Tuning a minibinder against carbon monoxide dehydrogenase subunit G

The target was subunit G of a bacterial carbon monoxide dehydrogenase: MQHASRSPMKLSGAYRFDVPRARLWQTLMDTSVVGSCIPGVSAFTPLGGDRYEIELSVRVGIVSGSYKGTLAITDAVEPESYRMTVEGSGARTEIRGSGSLALADDDEGTELSFEGDVQVTGVLARVGQRLMGTVAKSQIDRFFDCLRAKAAEG

The starting design was a 92-residue minibinder: SFEFELDLSDEDRKIVRDILKDVFGDSDDPEVEIDFDNLRFRINGDDTFEELRADFAPLLIFIGLAYNISDEVIDSIFRQFMEQLTAYFASQ

The two are predicted to dock like this:
């Protein structure tokens, strides 16, 4: 079975946080907090130079898979914005993505917005873009819901 | 070519059929033929045992993440796939 590839998929979202931008920025840069909020994470390791290695272990019923990737943060302007790139692979799937994240004051809190492009190749590229986008958005929502709780604890 | 089918309850067949149509309904991959109504699959080509297993697992994980489908149904599908895959390669 040959592996397929697809055109980049656009992703975007906006999330409200009840903490000031500086607090949210600190939370976003806290490796321990961020790693704990990635669904399925088994390791989130600083590599130096605002780069991180990510390992995921996903299980559904008796079926499991492992995924490994890197995240790089660039062009950071604290506490306003940064750009990111991700490269990952596992279970005969490869993912490459890039995007940006911005924080804006919203009353006493913060609105976080992001936008980016993701390219998927390999086995999962056969899945329709609508469904892949729906699943990606669900995982991102879970991440930011977790992050919201963590930011409020400080 | 490797052929397999899934034996599920009538209720689970409807759920799985609809999911597979949603996931693969627009696919025109000539190497994979899917009979959605009968849950029968034909995978053409020279894939090995490990390649077929390695391709199937991530698709099933994705389905489990994308849909509210029980772990019991996921387990049944995976076990049926692995049983038929094993039998196919034992007969080669």
């Amino acid at each position: 079975m040959q592996h397929a590839s697809r055109s980049p998929m656009k992703l975007s979202g906006a999330y409200r946080f009840d903490v000031p931008r500086a607090r949210l920025w600190q939370t976003l840069m806290d490796t321990s907090v961020v790693g704990s909020c990635i669904p399925g994470v088994s390791a989130f390791t600083p590599l130096g130079g605002d780069r991180y290695e990510i390992e995921l272990s996903v299980r559904v019923g008796i079926v499991s898979g492992s995924y490994k990737g890197t995240l790089a943060i660039t062009d950071a302007v604290e506490p306003e914005s940064y750009r990111m790139t991700v490269e990952g692979s596992g279970a005969r799937t490869e993912i490459r993505g890039s995007g940006s994240l911005a924080l804006a004051d919203d009353d006493e809190g913060t609105e976080l917005s992001f936008e980016g492009d993701v390219q998927v190749t390999g086995v999962l590229a056969r899945v329709g873009q609508r469904l892949m986008g729906t699943v990606a958005k669900s995982q991102i929502d879970r991440f930011f819901d977790c992050l919201r709780a963590k930011a409020a604890e400080g | 070519s490797f052929e397999f089918e899934l034996d599920l309850s009538d209720e689970d067949r409807k759920i799985v059929r609809d999911i597979l149509k949603d996931v693969f309904g627009d696919s025109d991959d000539p190497e994979v033929e899917i009979d959605f109504d009968n849950l029968r699959f034909r995978i053409n080509g020279d894939d090995t045992f490990e390649e077929l297993r390695a391709d199937f697992a991530p698709l099933l994980i994705f389905i489990g993440l994308a849909y509210n489908i029980s772990d019991e149904v996921i387990d049944s599908i995976f076990r049926q796939f692995m049983e038929q895959l094993t039998a196919y390669f034992a007969s080669q």

All structures and effects here come from a prediction model, and real binding may differ.

The binder's second helix lay at the center of the interface, with F62 against the target's hydrophobic L124, V127, L131, M132 and V135. The third helix covered the target's V60 to V63 stretch, where binder D71 and D75 hydrogen-bonded to the backbone. Around the rim, binder D22, D29 and D55 formed salt bridges with target R130, R126 and R92, respectively. Each mutant was built on, and compared with, the best design so far, called the template.

1. L60V lowered the predicted affinity. Both side chains, in the second helix, only grazed target V63, though binder L65 lost its contact with target V58. Valine is shorter and less comfortable in a helix, so the cost may have been indirect.

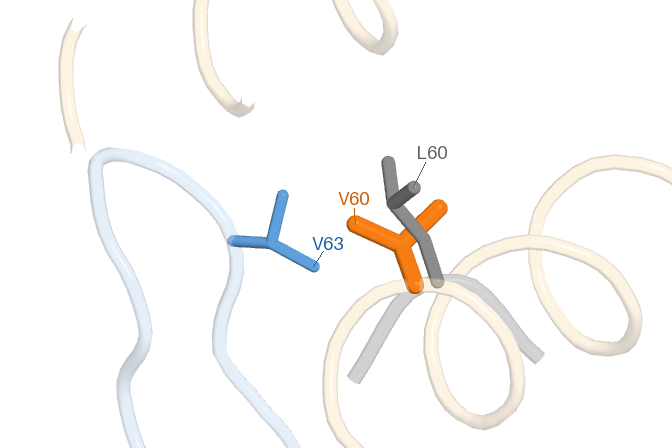
L60V near target V63, with the old side chain in gray, the new one in orange and target residues in blue. Each close-up shows one of several predicted models, with close polar atoms joined by dashes; the text counts only contacts that most of the models share.

2. V23F/E31N/D47M/D75F was predicted to bind far worse. The model could not place this binder reliably. In the template, V23 had rested against target V127 and L131, while E31, D47 and D75 hydrogen-bonded to the target backbone. Added bulk or lost bonds could be responsible.

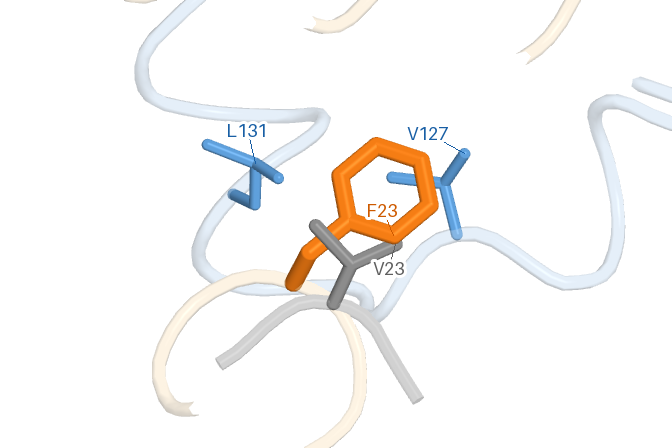
V23F with target V127 and L131.

3. With A54L/L59K/A66V/D71S, predicted affinity fell. Binder L54 and K59 kept their predecessors' contacts with target R92 and V123, and V66 settled against target V135. However, S71 lacked the aspartate's hydrogen bond to target G61, and binder D22 lost its salt bridge. A lysine beside hydrophobic V123 may also have been costly.

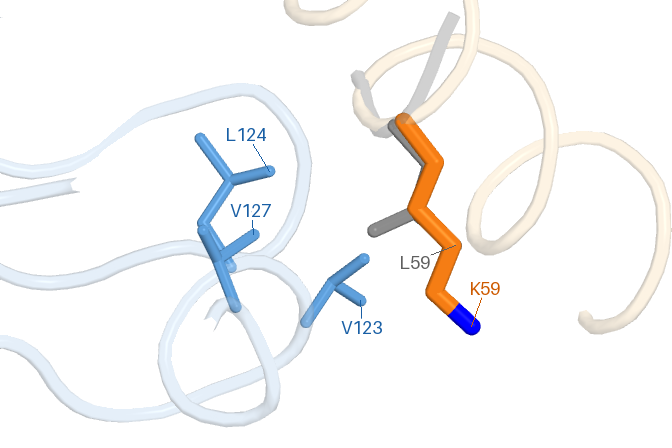
L59K beside target V123, L124 and V127.

4. F24L left predicted affinity about the same. The leucine, in the first helix, made fuller contact with target R126, while binder E31 and D47 lost hydrogen bonds to the target's N-terminus. These changes either balanced out or mattered little.

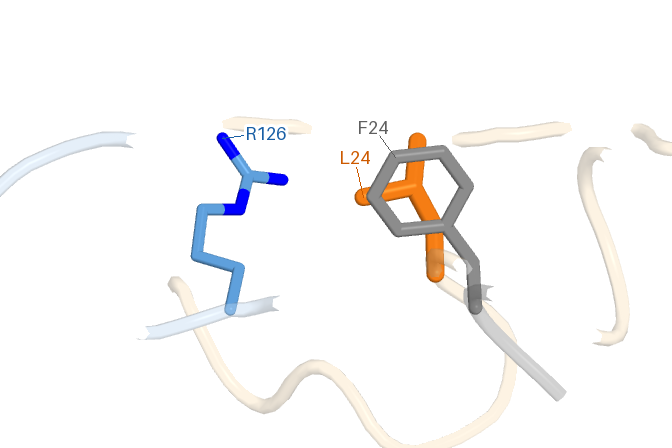
F24L next to target R126.

5. D71A was predicted to bind worse. The third-helix aspartate had nestled against target G61 and hydrogen-bonded to its backbone, whereas alanine hardly reached it. New contacts elsewhere, including a salt bridge from binder D26 to target R130, did not compensate. This suggests that the exposed backbone benefits from a polar partner long enough to meet it.

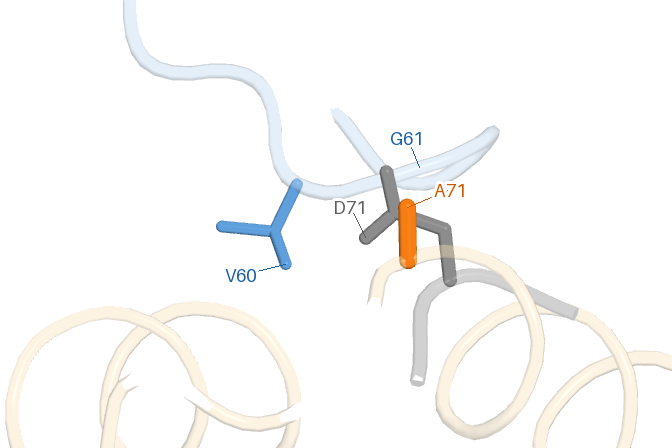
D71A with target V60 and G61.

6. Predicted affinity was lower for V23D/E31V/L52V/Y67F. Binder D23 gained a salt bridge to target R130 and a hydrogen bond to the backbone of L131, but gave up valine's contact with V127. Binder V31 lost the bond to target Q2, V52 made no lasting contact, and F67 stayed against target L131. Putting a charge beside hydrophobic residues is one possible cause.

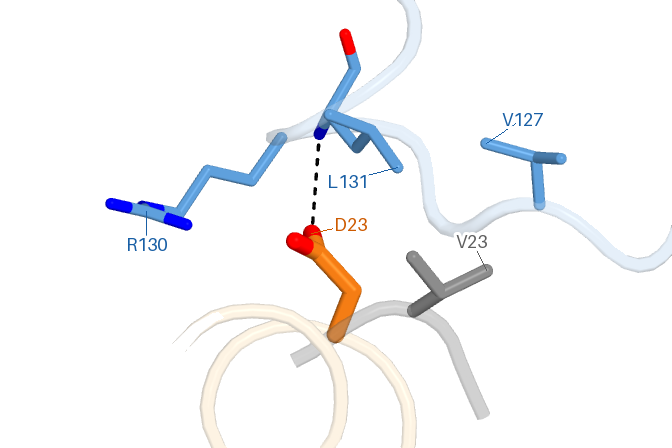
V23D among target V127, R130 and L131.

7. P58T raised the predicted affinity. Proline, in the second helix, had leaned on target A91. Threonine instead met target V123, L124 and Y67, hydrogen-bonding to the tyrosine, and binder E51 gained a salt bridge to target R92. The branched side chain probably fitted this hydrophobic patch better, and removing proline may have eased the helix. This mutant became the template.

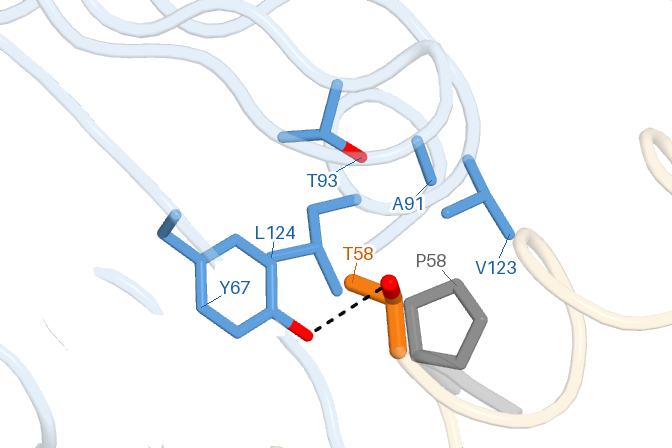
P58T with target Y67, A91, T93, V123 and L124.

8. E31M/E51L/D55G/F78V was predicted to bind worse. Removing the three acids erased their salt bridges with target R126 and R92. In the third helix, V78 still touched target I62 but no longer reached V63. Charge pairing and hydrophobic coverage declined together, so neither can be singled out.

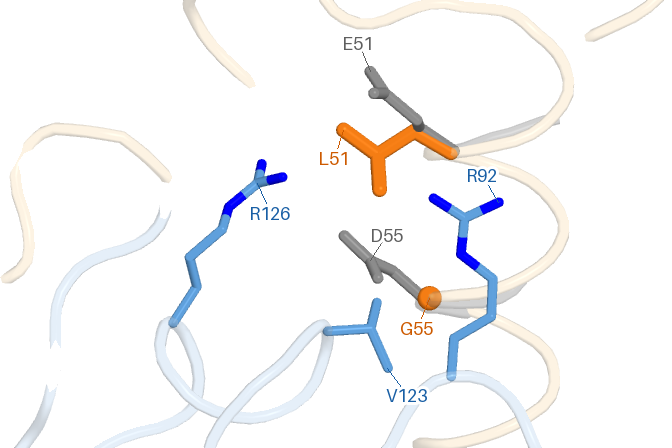
D55G and E51L near target R92, V123 and R126, with the old binder overlaid on the new pose.

9. For V23T/E31A/F62M/D75E, predicted affinity dropped. Binder M62 kept target L131, M132 and V135 but lost L124 and V127, and T23 also let go of V127. Binder A31 could not form a salt bridge with target R126, while E75 preserved the aspartate's contacts. Thinner coverage of the hydrophobic face is a plausible explanation.

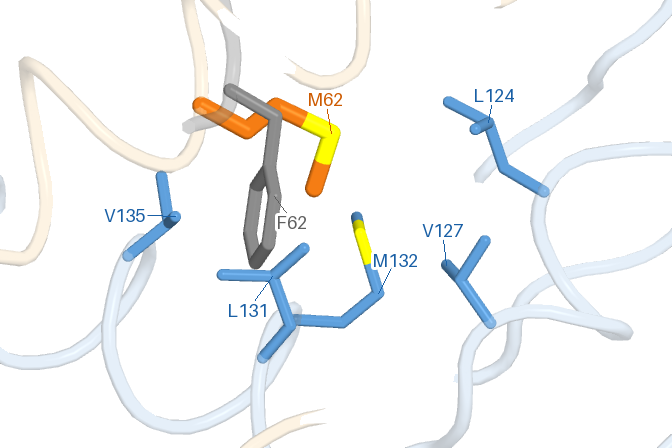
F62M against target L124, V127, L131, M132 and V135.

10. D47Q made little difference to predicted affinity. This loop position lost its salt bridge with target R92, and binder D29 and E31 lost theirs with target R126. Such rim pairs may be worth little because water competes for the charges.

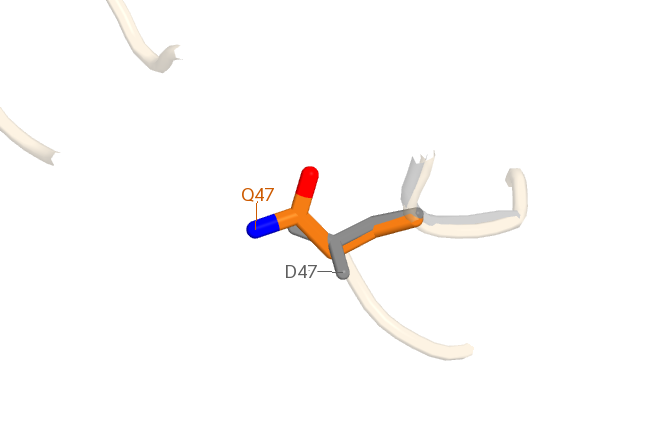
D47Q, with the old binder overlaid on the new pose and no target residue near enough to draw.

11. F62I/L65G/A66I/F78L was predicted to bind much worse. Of the broad patch that phenylalanine had covered, binder I62 retained only target L124. Binder I66 and L78 kept their predecessors' partners, and G65 scarcely brushed the target. Losing the central ring is a likely contributor, though glycine may also have loosened the second helix.

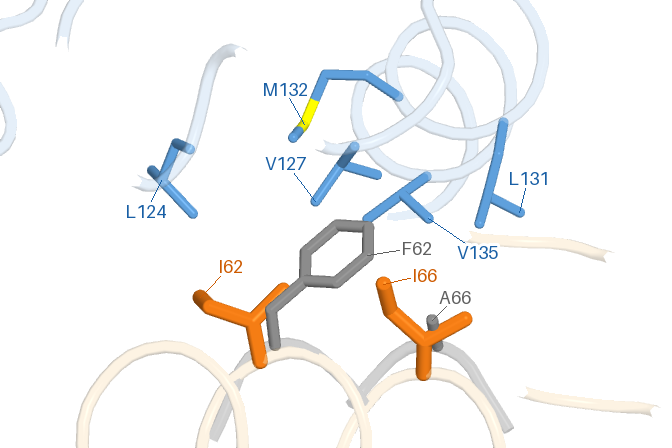
F62I and A66I facing target L124, V127, L131, M132 and V135.

12. After V32L, predicted affinity was essentially unchanged. Valine, in the second strand, had only skimmed target R126, and leucine found no lasting partner, so the position seemed peripheral.

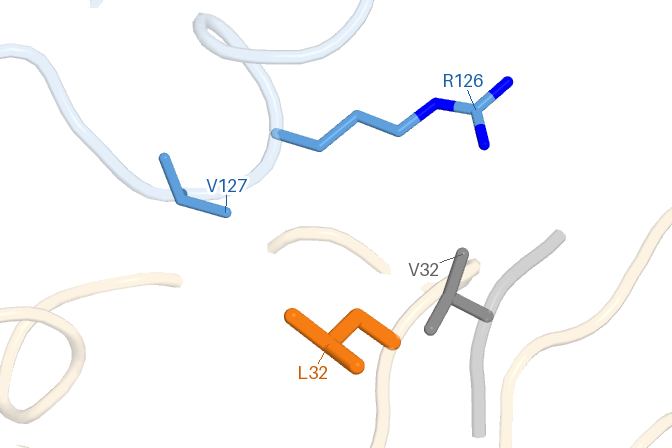
V32L near target R126 and V127.

13. G25A was predicted to bind about as well as the template. In the loop after the first helix, glycine had no consistent contact, and alanine just brushed target R130. Binder S27 gained a hydrogen bond to the backbone of target R126, and binder D28 paired with target R6, without a clear net benefit.

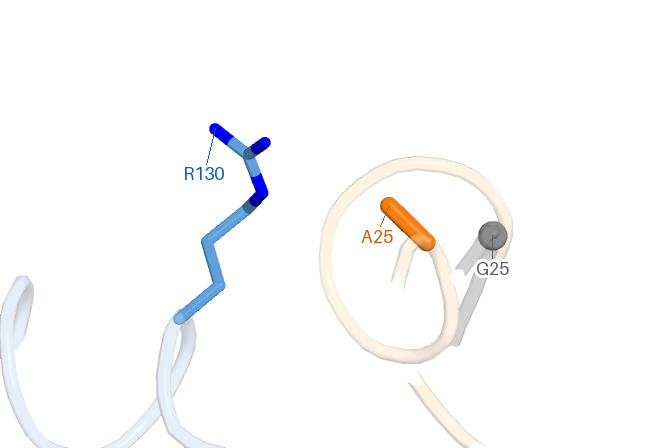
G25A near target R130, with the old binder overlaid on the new pose.

14. Predicted affinity held steady with D55S. Serine gave up the salt bridge to target R92 and most of the contact with V123, while binder D28 picked up target R6. The second helix evidently could spare this acid.

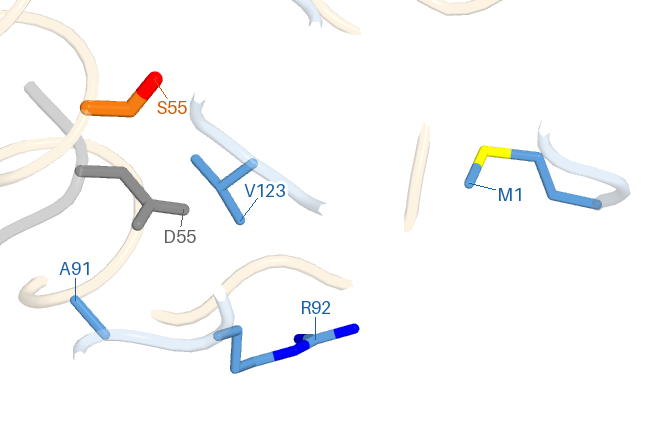
D55S with target M1, A91, R92 and V123.

15. E5S/T58V/A66G/D75S was predicted to bind better. Binder V58 lost the hydrogen bond to target Y67 but kept V123 and L124 and added A91, suggesting that branched shape mattered more than the hydroxyl. Binder S75 preserved the bond to the backbone of target I62, G66 eased away from target V135, and position 5 stayed clear of the interface. No replacement can be credited alone, and all four entered the template.

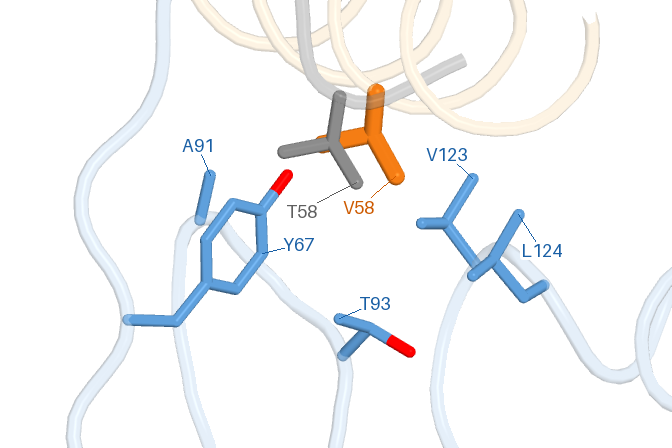
T58V with target Y67, A91, T93, V123 and L124.

16. Predicted affinity was far lower for V23G/S27A/L60S/L65R. No dependable binding arrangement emerged. Binder V23 had contacted target L131, and L65 had lain against target V58, while S27 and L60 made only glancing contacts. Trading three hydrophobic side chains for glycine, serine and arginine may have disrupted the interface, the fold or both.

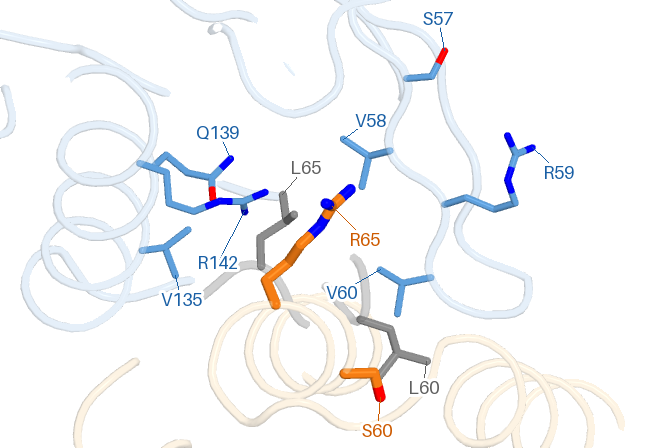
L65R and L60S near target V58, V60, V135 and Q139.

17. G25A, made on the newer template, gave higher predicted affinity. Alanine now rested against target R130, where glycine had no lasting contact. Binder S27 hydrogen-bonded to the backbone of target R126 and touched V127, and binder D28 paired with target R6. The methyl group may have steadied the loop, although these contacts resemble those of mutant 13 and do not fully explain the different outcome. The replacement was kept.

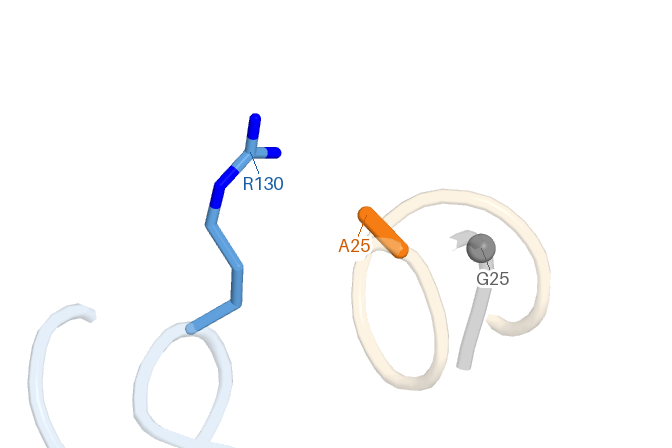
G25A beside target R130.

The best design was mutant 17, which differed from the start by E5S/G25A/P58V/A66G/D75S. It had a confidently modelled interface and was predicted to bind far better than the starting design: SFEFSLDLSDEDRKIVRDILKDVFADSDDPEVEIDFDNLRFRINGDDTFEELRADFAVLLIFIGLGYNISDEVISSIFRQFMEQLTAYFASQ

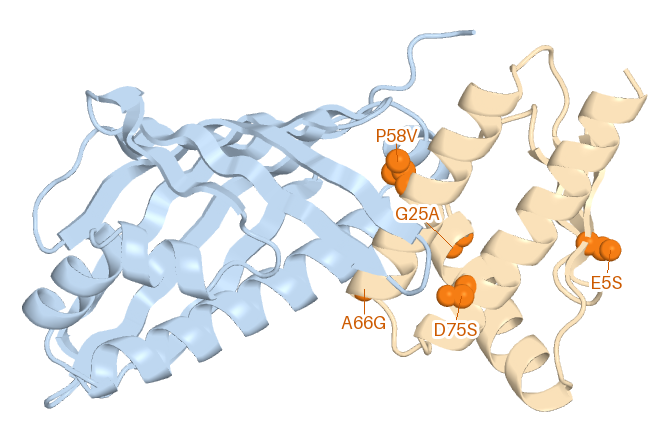
The final complex, with the target in pale blue, the binder in pale orange and side chains that differ from the start as orange spheres.

The predictions favored hydrophobic coverage of the target's V123 to V135 face. That meant a branched threonine or valine at binder position 58, phenylalanine at 62 and valine at 23, although the last two were only replaced in combinations. Along the target's V58 to V63 stretch, the favored designs kept binder L60, L65 and F78, with aspartate at 71 and a hydrogen-bonding side chain such as serine at 75 to meet the backbone. Alanine at 25 helped in the final context.

Binder acids complemented the target's rim arginines, but D47 and D55 could each be replaced with little predicted cost. The predictions argued against proline at 58, valine at 60 and alanine at 71 and, less directly, against shrinking or adding charge to the binder's central hydrophobic side chains.